# Reading the interface of an AraC/XylS-type domain

A histidine, able both to pack with its ring and to form hydrogen bonds, sits among valines and glutamates on the helical face of our target. The protein is an HTH araC/xylS-type domain-containing protein from the PVC group of bacteria, and its partner here is a 73-residue minibinder.

Target sequence: MTSYGINDNEKSAFAGCSPLRPDTKIRHVEIVARLVERIHQQPGFFQRRGDIAFEALMSPAHFTRVFKSVTGQTPQNHLTEAKKQHSCELLGNPNLRIKQISARCGFVNQNHFSAWFKKQTGQSPSQFRAALRRI

Starting binder: MEFKNSLEILEYVKDVIRKARESGDKKEAADGIAEALKQFFQFFHKLGINLTPEDRERRNEIFKLRREYFASQ

Structure prediction before any mutation:
């Protein structure tokens, strides 16, 4: 069975969550909060903002505006931050090799992970791990 | 608003949710919740790579409080 046929009332109701009326703001906050939680549960699963926007049933452009209005940052920056936090958590476990951590964070190989991590934090994964041991 | 640590943001969110449940104005209550969640997101964004296991537990508790509130509405 094909669900074809979009009417103006459905478009208006869905688009009517913008501009920022109180009911629309609350719905946007709930949606974004749910997706933020999902990103932190499985940060290696999401590769780009489009994956996240799809779950919100929004276009990428609309989702970016909504997400930023709620969190203060773009979906891509948030995903990057979540991956940084996840990799730092894993680096705190001395039993995980850097190669294993790179794979869990969704990187093709350790070299890409290490270059990315250093770009994001100013330290290589090994340097970061060594700094944690001083505590 | 500034928070010293994740415990302070957790307690703030708990208090906002308690007041929201007591409120007779559902829109005012929901706006308070929305603002509290915005403060929560901004706080955890600032932690960056300094997130501790304890901070993660408190973040997860805030996610749980949010789920419970909206499920009850």
């Amino acid at each position: 069975m094909t669900s074809y046929g979009i009417n103006d009332n459905e478009k208006s109701a869905f688009a009517g969550c913008s501009p920022l009326r109180p009911d629309t703001k609350i719905r946007h906050v709930e949606i974004v909060a749910r997706l933020v939680e999902r990103i932190h549960q499985q940060p290696g699963f999401f590769q780009r903002r489009g994956d996240i926007a799809f779950e919100a049933l929004m276009s990428p452009a609309h989702f970016t505006r909504v997400f930023k209005s709620v969190t203060g940052q773009t979906p891509q920056n948030h995903l990057t931050e979540a991956k940084k936090q996840h990799s730092c958590e894993l680096l705190g476990n001395p039993n995980l090799r850097i190669k294993q951590i790179s794979a869990r964070c969704g990187f093709v190989n350790q070299n890409h992970f290490s270059a990315w991590f250093k770009k994001q934090t100013g330290q290589s994964p090994s340097q970061f791990r060594a700094a944690l041991r001083r505590i | 608003m500034e928070f010293k640590n994740s415990l302070e943001i957790l307690e703030y969110v708990k208090d906002v949710i308690r007041k929201a449940r007591e409120s007779g104005d559902k829109k005012e209550a929901a706006d308070g919740i929305a603002e509290a969640l915005k403060q929560f997101f901004q706080f955890f964004h600032k932690l960056g790579i300094n997130l501790t296991p304890e901070d993660r537990e408190r973040r997860n508790e805030i996610f749980k409080l949010r789920r419970e509130y909206f499920a009850s509405q």

All structures and outcomes here are computed, and none has been checked by experiment. Every change is made in the binder, and each design is compared with the working design, the best one up to that point.

## The middle of the interface and its rim

Q: Phe41, on the binder's helix 2, packs against the target's Val36, Val70 and Thr71. What does p.Phe41Tyr do?

A: It is predicted to destabilize the complex, and the model cannot place the binder with confidence. The added hydroxyl may be hard to accommodate in this largely nonpolar patch.

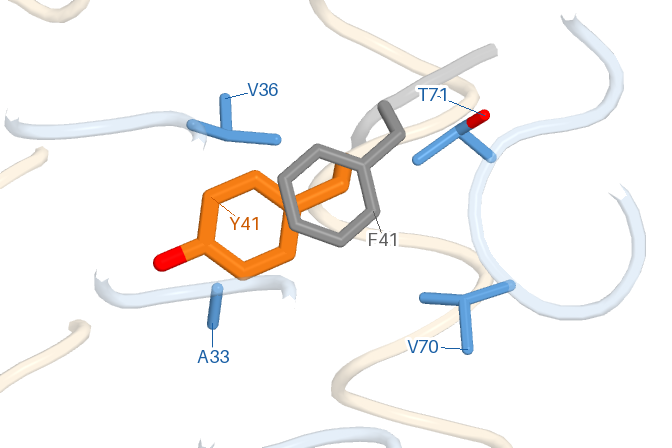
The change p.Phe41Tyr near target Val36, Val70 and Thr71, with the old side chain gray, the new one orange and target residues blue. Throughout, dashed lines are the polar contacts of just the one model drawn; the discussion ignores those that don't recur across predictions.

Q: On helix 3, Arg59 hydrogen-bonds to the target's His40 and Gln85 and rests against His40, while Phe63 lies on Val36, Glu37 and His40. How does p.Arg59His + p.Phe63Lys fare?

A: Predicted binding is reduced, with no reliable arrangement of the chains. Histidine has less reach than arginine, and lysine replaces a flat ring with a flexible, charged chain. Either could be responsible.

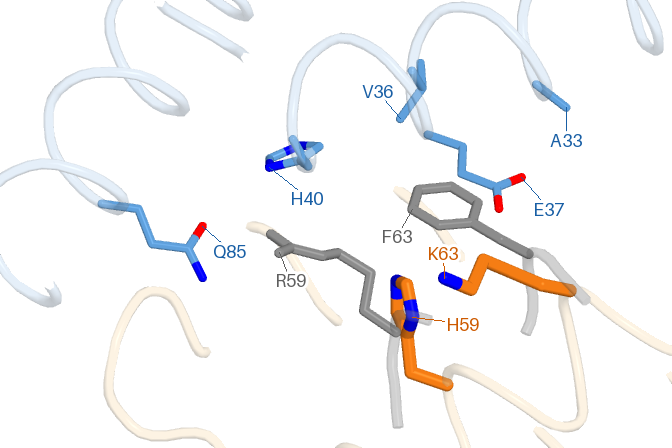
The changes p.Arg59His + p.Phe63Lys with target Val36, Glu37, His40 and Gln85.

Q: In helix 2, Lys38 grazes the target's Ser69 and Val70, and Gln42 just reaches Thr71. What follows from p.Lys38Val + p.Gln42Thr?

A: The pair is predicted to be deleterious, and the pose is uncertain. Both new residues branch close to the backbone, which helices tend to disfavor, but such light contacts explain little.

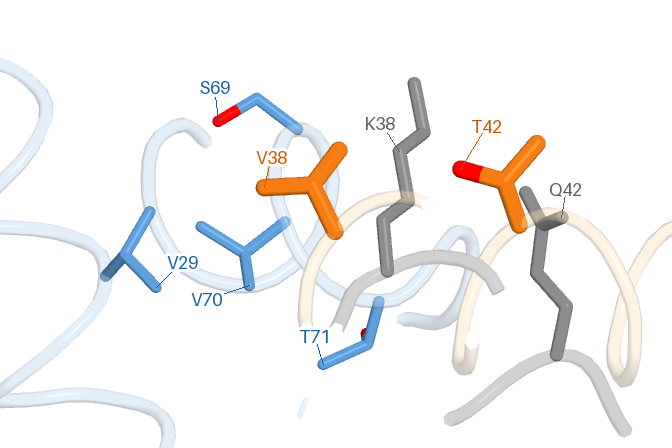
The changes p.Lys38Val + p.Gln42Thr near target Ser69, Val70 and Thr71.

Q: What if p.Phe41Pro replaces the ring lying on the target's Val36, Val70 and Thr71?

A: This is predicted to diminish binding, and no dependable pose emerges. Proline offers much less packing surface and lacks the backbone NH that a helix uses, so it may disturb helix 2 as well.

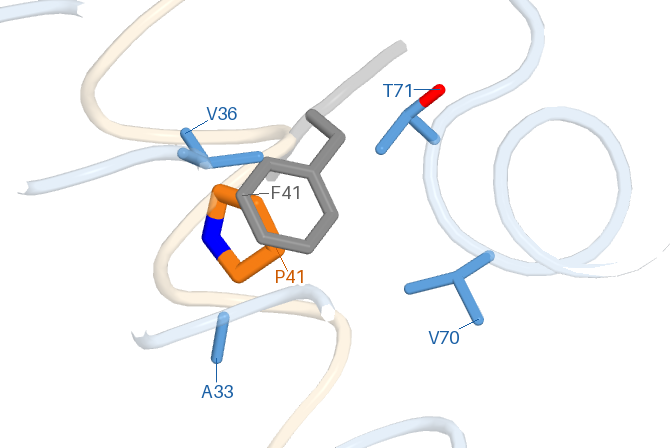
The change p.Phe41Pro with target Ala33, Val36, Val70 and Thr71.

Q: Glutamine sits comfortably in helices. How does p.Phe41Gln suit the same patch of target valines and threonine?

A: Predicted binding falls, and the binder's placement is doubtful. A polar amide is probably a poor substitute for a ring against these methyl groups.

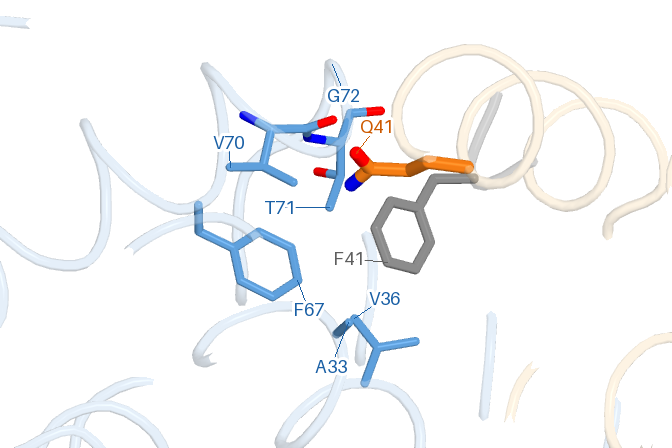
The change p.Phe41Gln, laid onto the earlier design's pose, near target Val36, Val70 and Thr71.

## The helix 3 arginines and the Val70 patch

Q: Arg59 bonds to the target's His40 and Gln85. What happens with p.Arg59Lys, which keeps the positive charge?

A: The change is predicted to destabilize the complex, leaving its geometry unresolved. Charge alone seems insufficient. Arginine's flat guanidinium group can donate hydrogen bonds over a wider span than lysine's amine.

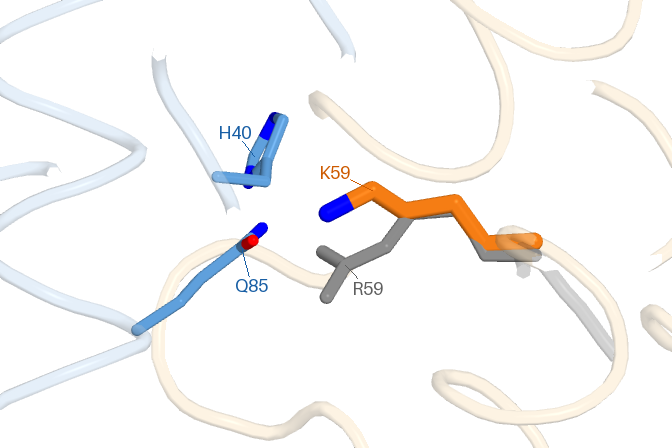
The change p.Arg59Lys, overlaid on the earlier design's pose, with target His40 and Gln85.

Q: Farther along helix 3, Arg67 forms a salt bridge with the target's Glu37. What is the effect of p.Arg67Lys?

A: Predicted binding is reduced, and the model settles on no trustworthy pose. Lysine can pair with glutamate, but arginine's longer reach and forked tip may fit this carboxylate better.

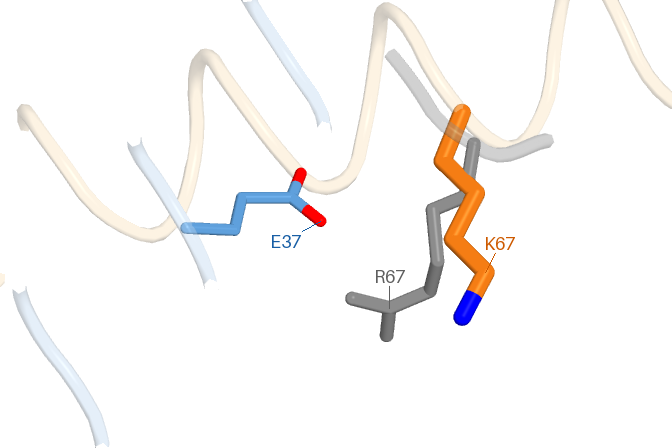
The change p.Arg67Lys beside target Glu37.

Q: What does p.Phe41Asp do where the binder's ring meets the target's Val36, Val70 and Thr71?

A: It is predicted to be deleterious, without a convincing pose. Burying a carboxylate here would mean stripping away its water with no positive partner to compensate, a likely cost on top of the lost packing.

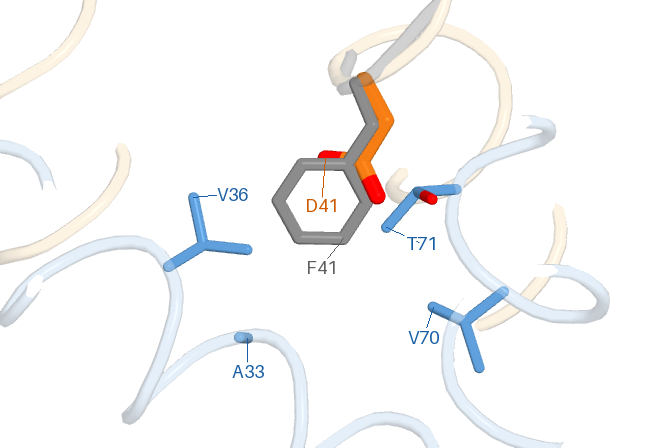
The change p.Phe41Asp, laid onto the earlier design's pose, with target Val36, Val70 and Thr71.

Q: With p.Arg59Ala, the side chain linking the target's His40 and Gln85 becomes a methyl group. How does the complex respond?

A: The prediction is for diminished binding, with the docking left unclear. Alanine favors helices, so the loss probably reflects the missing hydrogen bonds and packing.

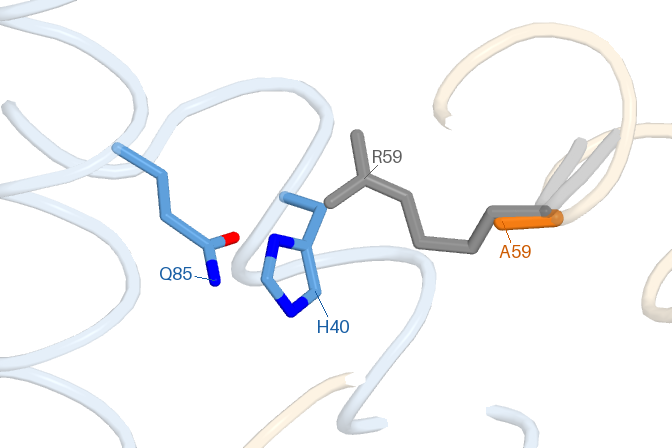
The change p.Arg59Ala, shown on the earlier design's pose, with target His40 and Gln85.

Q: Lys38 only brushes the target's Ser69 and Val70. What comes of p.Lys38Arg?

A: It is predicted to boost binding greatly, and this becomes the working design. Arg38 lightly touches the target's Val70 and Thr71. Its broader tip may suit that edge, though these faint contacts do not account for so large a gain.

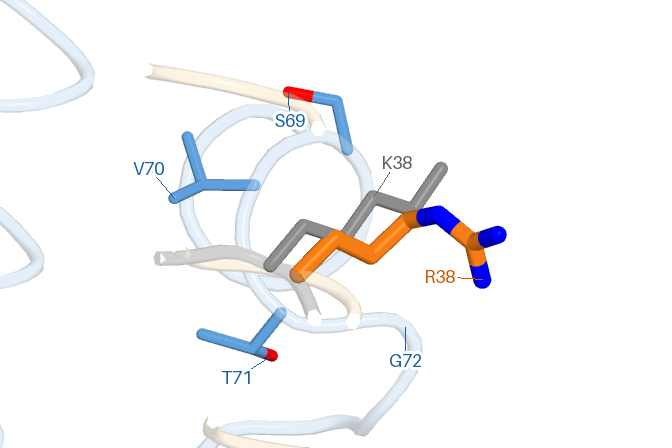
The change p.Lys38Arg beside target Ser69, Val70, Thr71 and Gly72.

Q: Asparagine can form hydrogen bonds too. How does p.Arg59Asn fare at the target's His40 and Gln85, where the arginine bonds?

A: Predicted binding is sharply reduced. Asn59 keeps no lasting contact with the target, and the binder shifts position. The amide is probably too short to cross the gap.

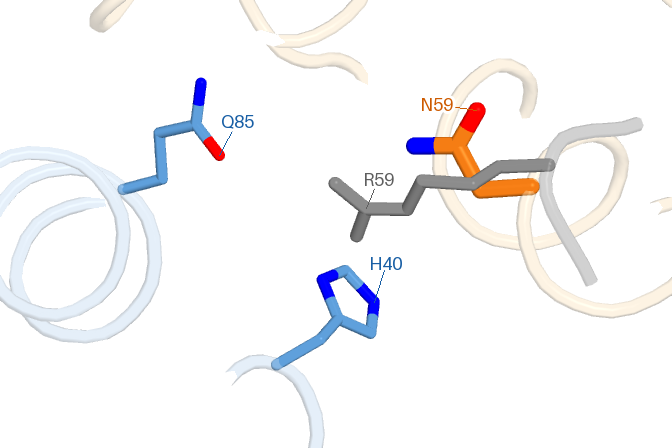
The change p.Arg59Asn with target His40 and Gln85.

## The binder's loop and helix 2

Q: Arg38 skims the target's Val70 and Thr71, while Ile49, in the loop after helix 2, packs on Lys84 and Cys88. What does p.Arg38Val + p.Ile49Leu do?

A: The pair is predicted to be about neutral and is not kept. Val38 packs against the target's Val70, and Leu49 retains Lys84 but loses Cys88. A gain and a loss may cancel, or both changes may matter little. Either way, position 38 can evidently do without a charge in this setting.

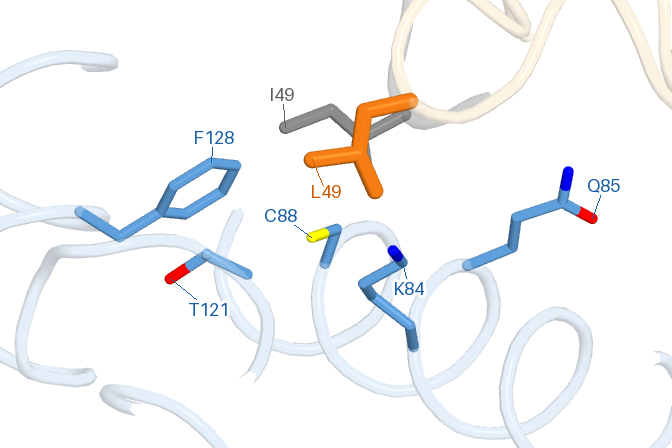
The change p.Ile49Leu near target Lys84, Gln85 and Cys88.

Q: In the working design, Phe41 contacts the target's Ala33, Val36, Val70 and Thr71, and Ile49 contacts Lys84 and Cys88. What about p.Phe41Tyr + p.Ile49Phe?

A: Together they are predicted to destabilize the complex severely, and no credible pose is found. Tyr41 was already unfavorable alone, so we cannot tell whether the bulkier Phe49 adds to the loss.

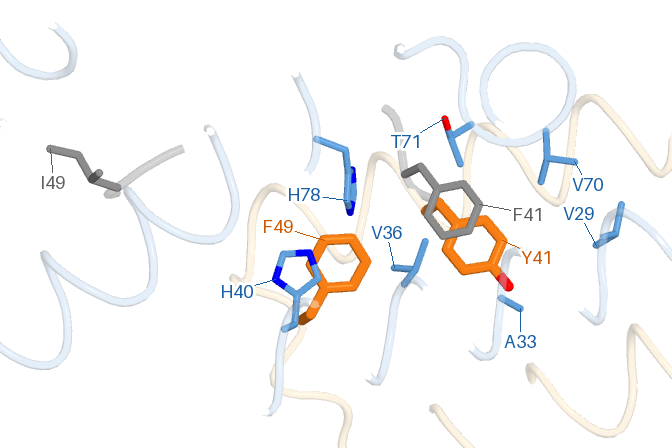
The changes p.Phe41Tyr + p.Ile49Phe, with target residues including Ala33, Val36, Val70 and Thr71.

Q: Ala30 on helix 2 rests against the target's Ile26, and Ile49 against Lys84 and Cys88. How do the more polar residues of p.Ala30Asn + p.Ile49Thr perform?

A: Predicted binding is much improved, and both changes join the working design. Asn30 still packs on the target's Ile26. Thr49 meets Lys84 and Gln85 but not Cys88, and the binder's Arg59 loses its hydrogen bond to His40. Threonine's small, partly polar side chain may suit these polar neighbors, but neither change is tested alone, so the credit cannot be divided.

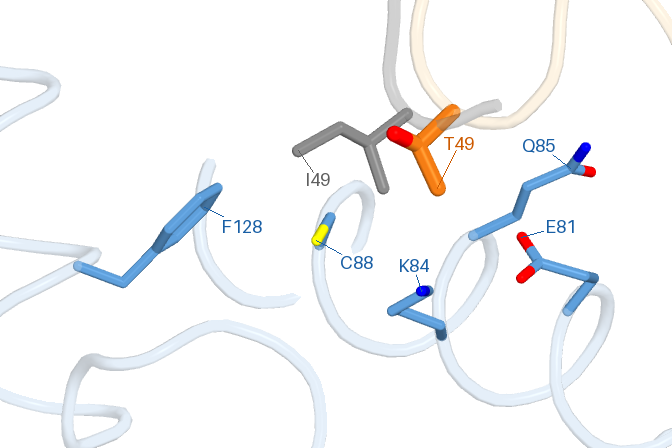
The change p.Ile49Thr near target Glu81, Lys84, Gln85 and Cys88.

## Along helices 2 and 3

Q: Phe63 covers the target's Val36, Glu37 and His40. What happens when p.Phe63Leu puts a different hydrophobic side chain there?

A: A large drop in binding is predicted. Leu63 packs on the target's Ala33, Val36 and Glu37 but misses His40, and the binder's Thr49 loses contact with Gln85. Hydrophobicity alone seems inadequate, and a ring that reaches the histidine is probably what this spot favors.

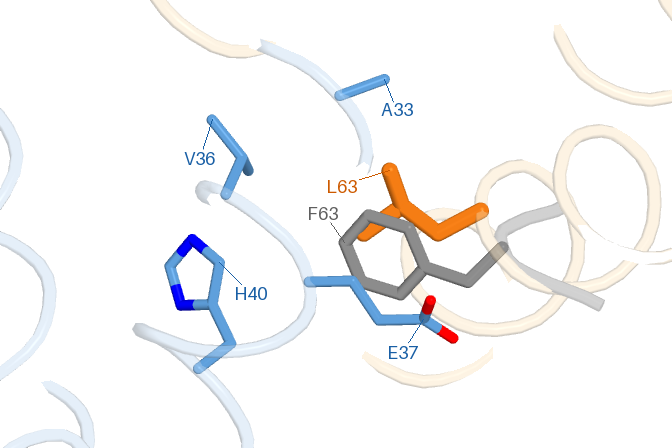
The change p.Phe63Leu with target Ala33, Val36, Glu37 and His40.

Q: Leu37 on the binder's helix 2 packs against the target's Val29. What does p.Leu37Phe bring?

A: Predicted binding is essentially unchanged, so leucine stays. Phe37 touches the same valine. Elsewhere, Thr49 gains contact with the target's Cys88 and Arg59 regains its bond to His40, a reminder that extra contacts need not improve a prediction.

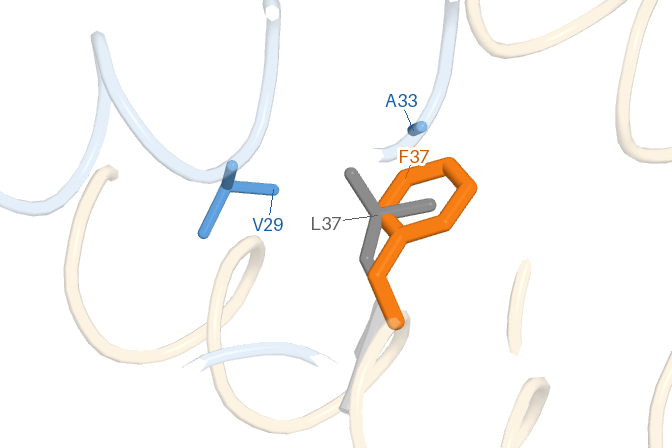
The change p.Leu37Phe near target Val29 and Ala33.

Q: Arg56 and Arg67 on helix 3 pack against, and form salt bridges with, the target's Glu89 and Glu37, respectively. What results from p.Arg56Lys + p.Arg67Val?

A: The combination is predicted to be strongly deleterious, and its pose cannot be trusted. Valine cannot form a salt bridge, and even lysine was unfavorable at 67. That position could explain the loss, leaving the effect of Lys56 unknown.

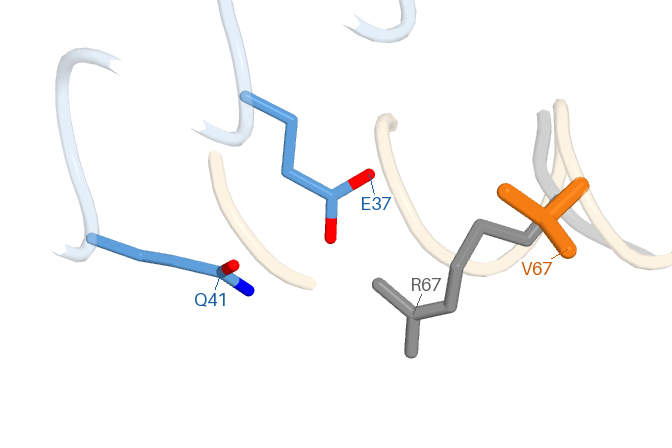
The change p.Arg67Val, laid onto the earlier design's pose, with target Glu37 and Gln41.

Q: Arg38 now makes only glancing contact with the target's Val70. How does p.Arg38Tyr compare?

A: It is predicted to stabilize the complex, and it enters the working design. Tyr38 packs on the target's Thr71 and Gly72, where a flat ring can plausibly lie close because glycine has no side chain. Thr49 picks up the target's Cys88 and Arg59 bonds to His40 again, while Leu37 leaves Val29. The same contacts were gained with the neutral p.Leu37Phe, so the ring's own packing is the likelier explanation.

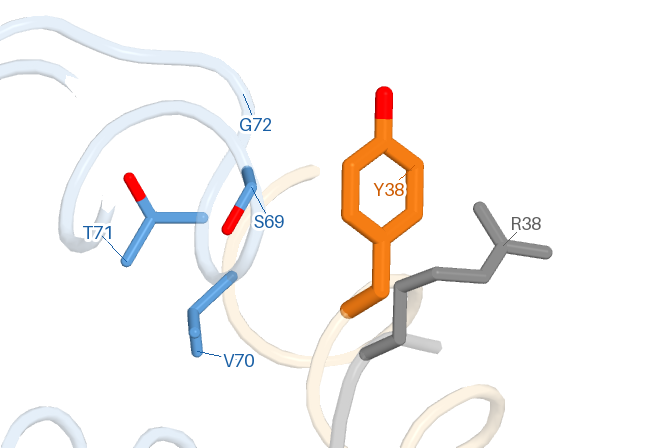
The change p.Arg38Tyr beside target Ser69, Val70, Thr71 and Gly72.

## The whole interface

The best design overall carries p.Ala30Asn + p.Lys38Tyr + p.Ile49Thr relative to the start. Its predicted binding is greatly improved, and its interface is modelled with confidence.

Final binder: MEFKNSLEILEYVKDVIRKARESGDKKEANDGIAEALYQFFQFFHKLGTNLTPEDRERRNEIFKLRREYFASQ

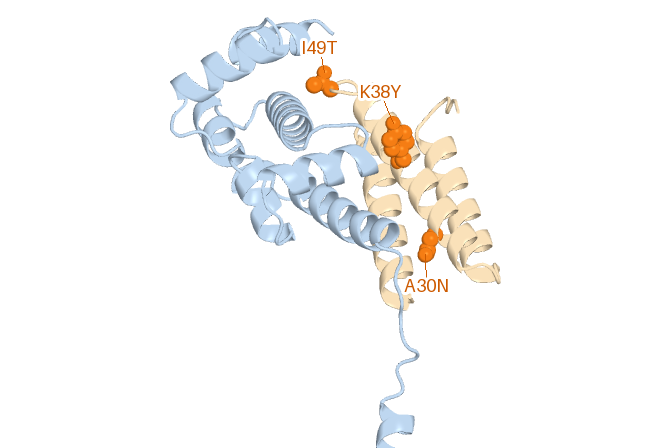
The final complex, with the target pale blue, the binder pale orange and side chains that differ from the start as orange spheres.

The predictions favor two phenylalanines at the center of the binder's face: Phe41 on the target's Ala33, Val36, Val70 and Thr71, and Phe63 on Val36, Glu37 and His40. Around them they favor arginines, with Arg59 reaching the target's His40 and Gln85 and Arg67 pairing with Glu37. The salt bridges from Arg56 to the target's Glu89 and from Arg66 to Glu37 persist, although neither is tested alone.

The edges allow more variety. Tyrosine does best at binder position 38, against the target's Thr71 and Gly72, and position 37 accepts leucine or phenylalanine. Thr49, by the target's Lys84, Gln85 and Cys88, is favored together with Asn30, by Ile26.

The predictions argue against polar groups or proline at binder position 41, leucine at 63, and shorter side chains at 59 and 67, even lysine with its matching charge.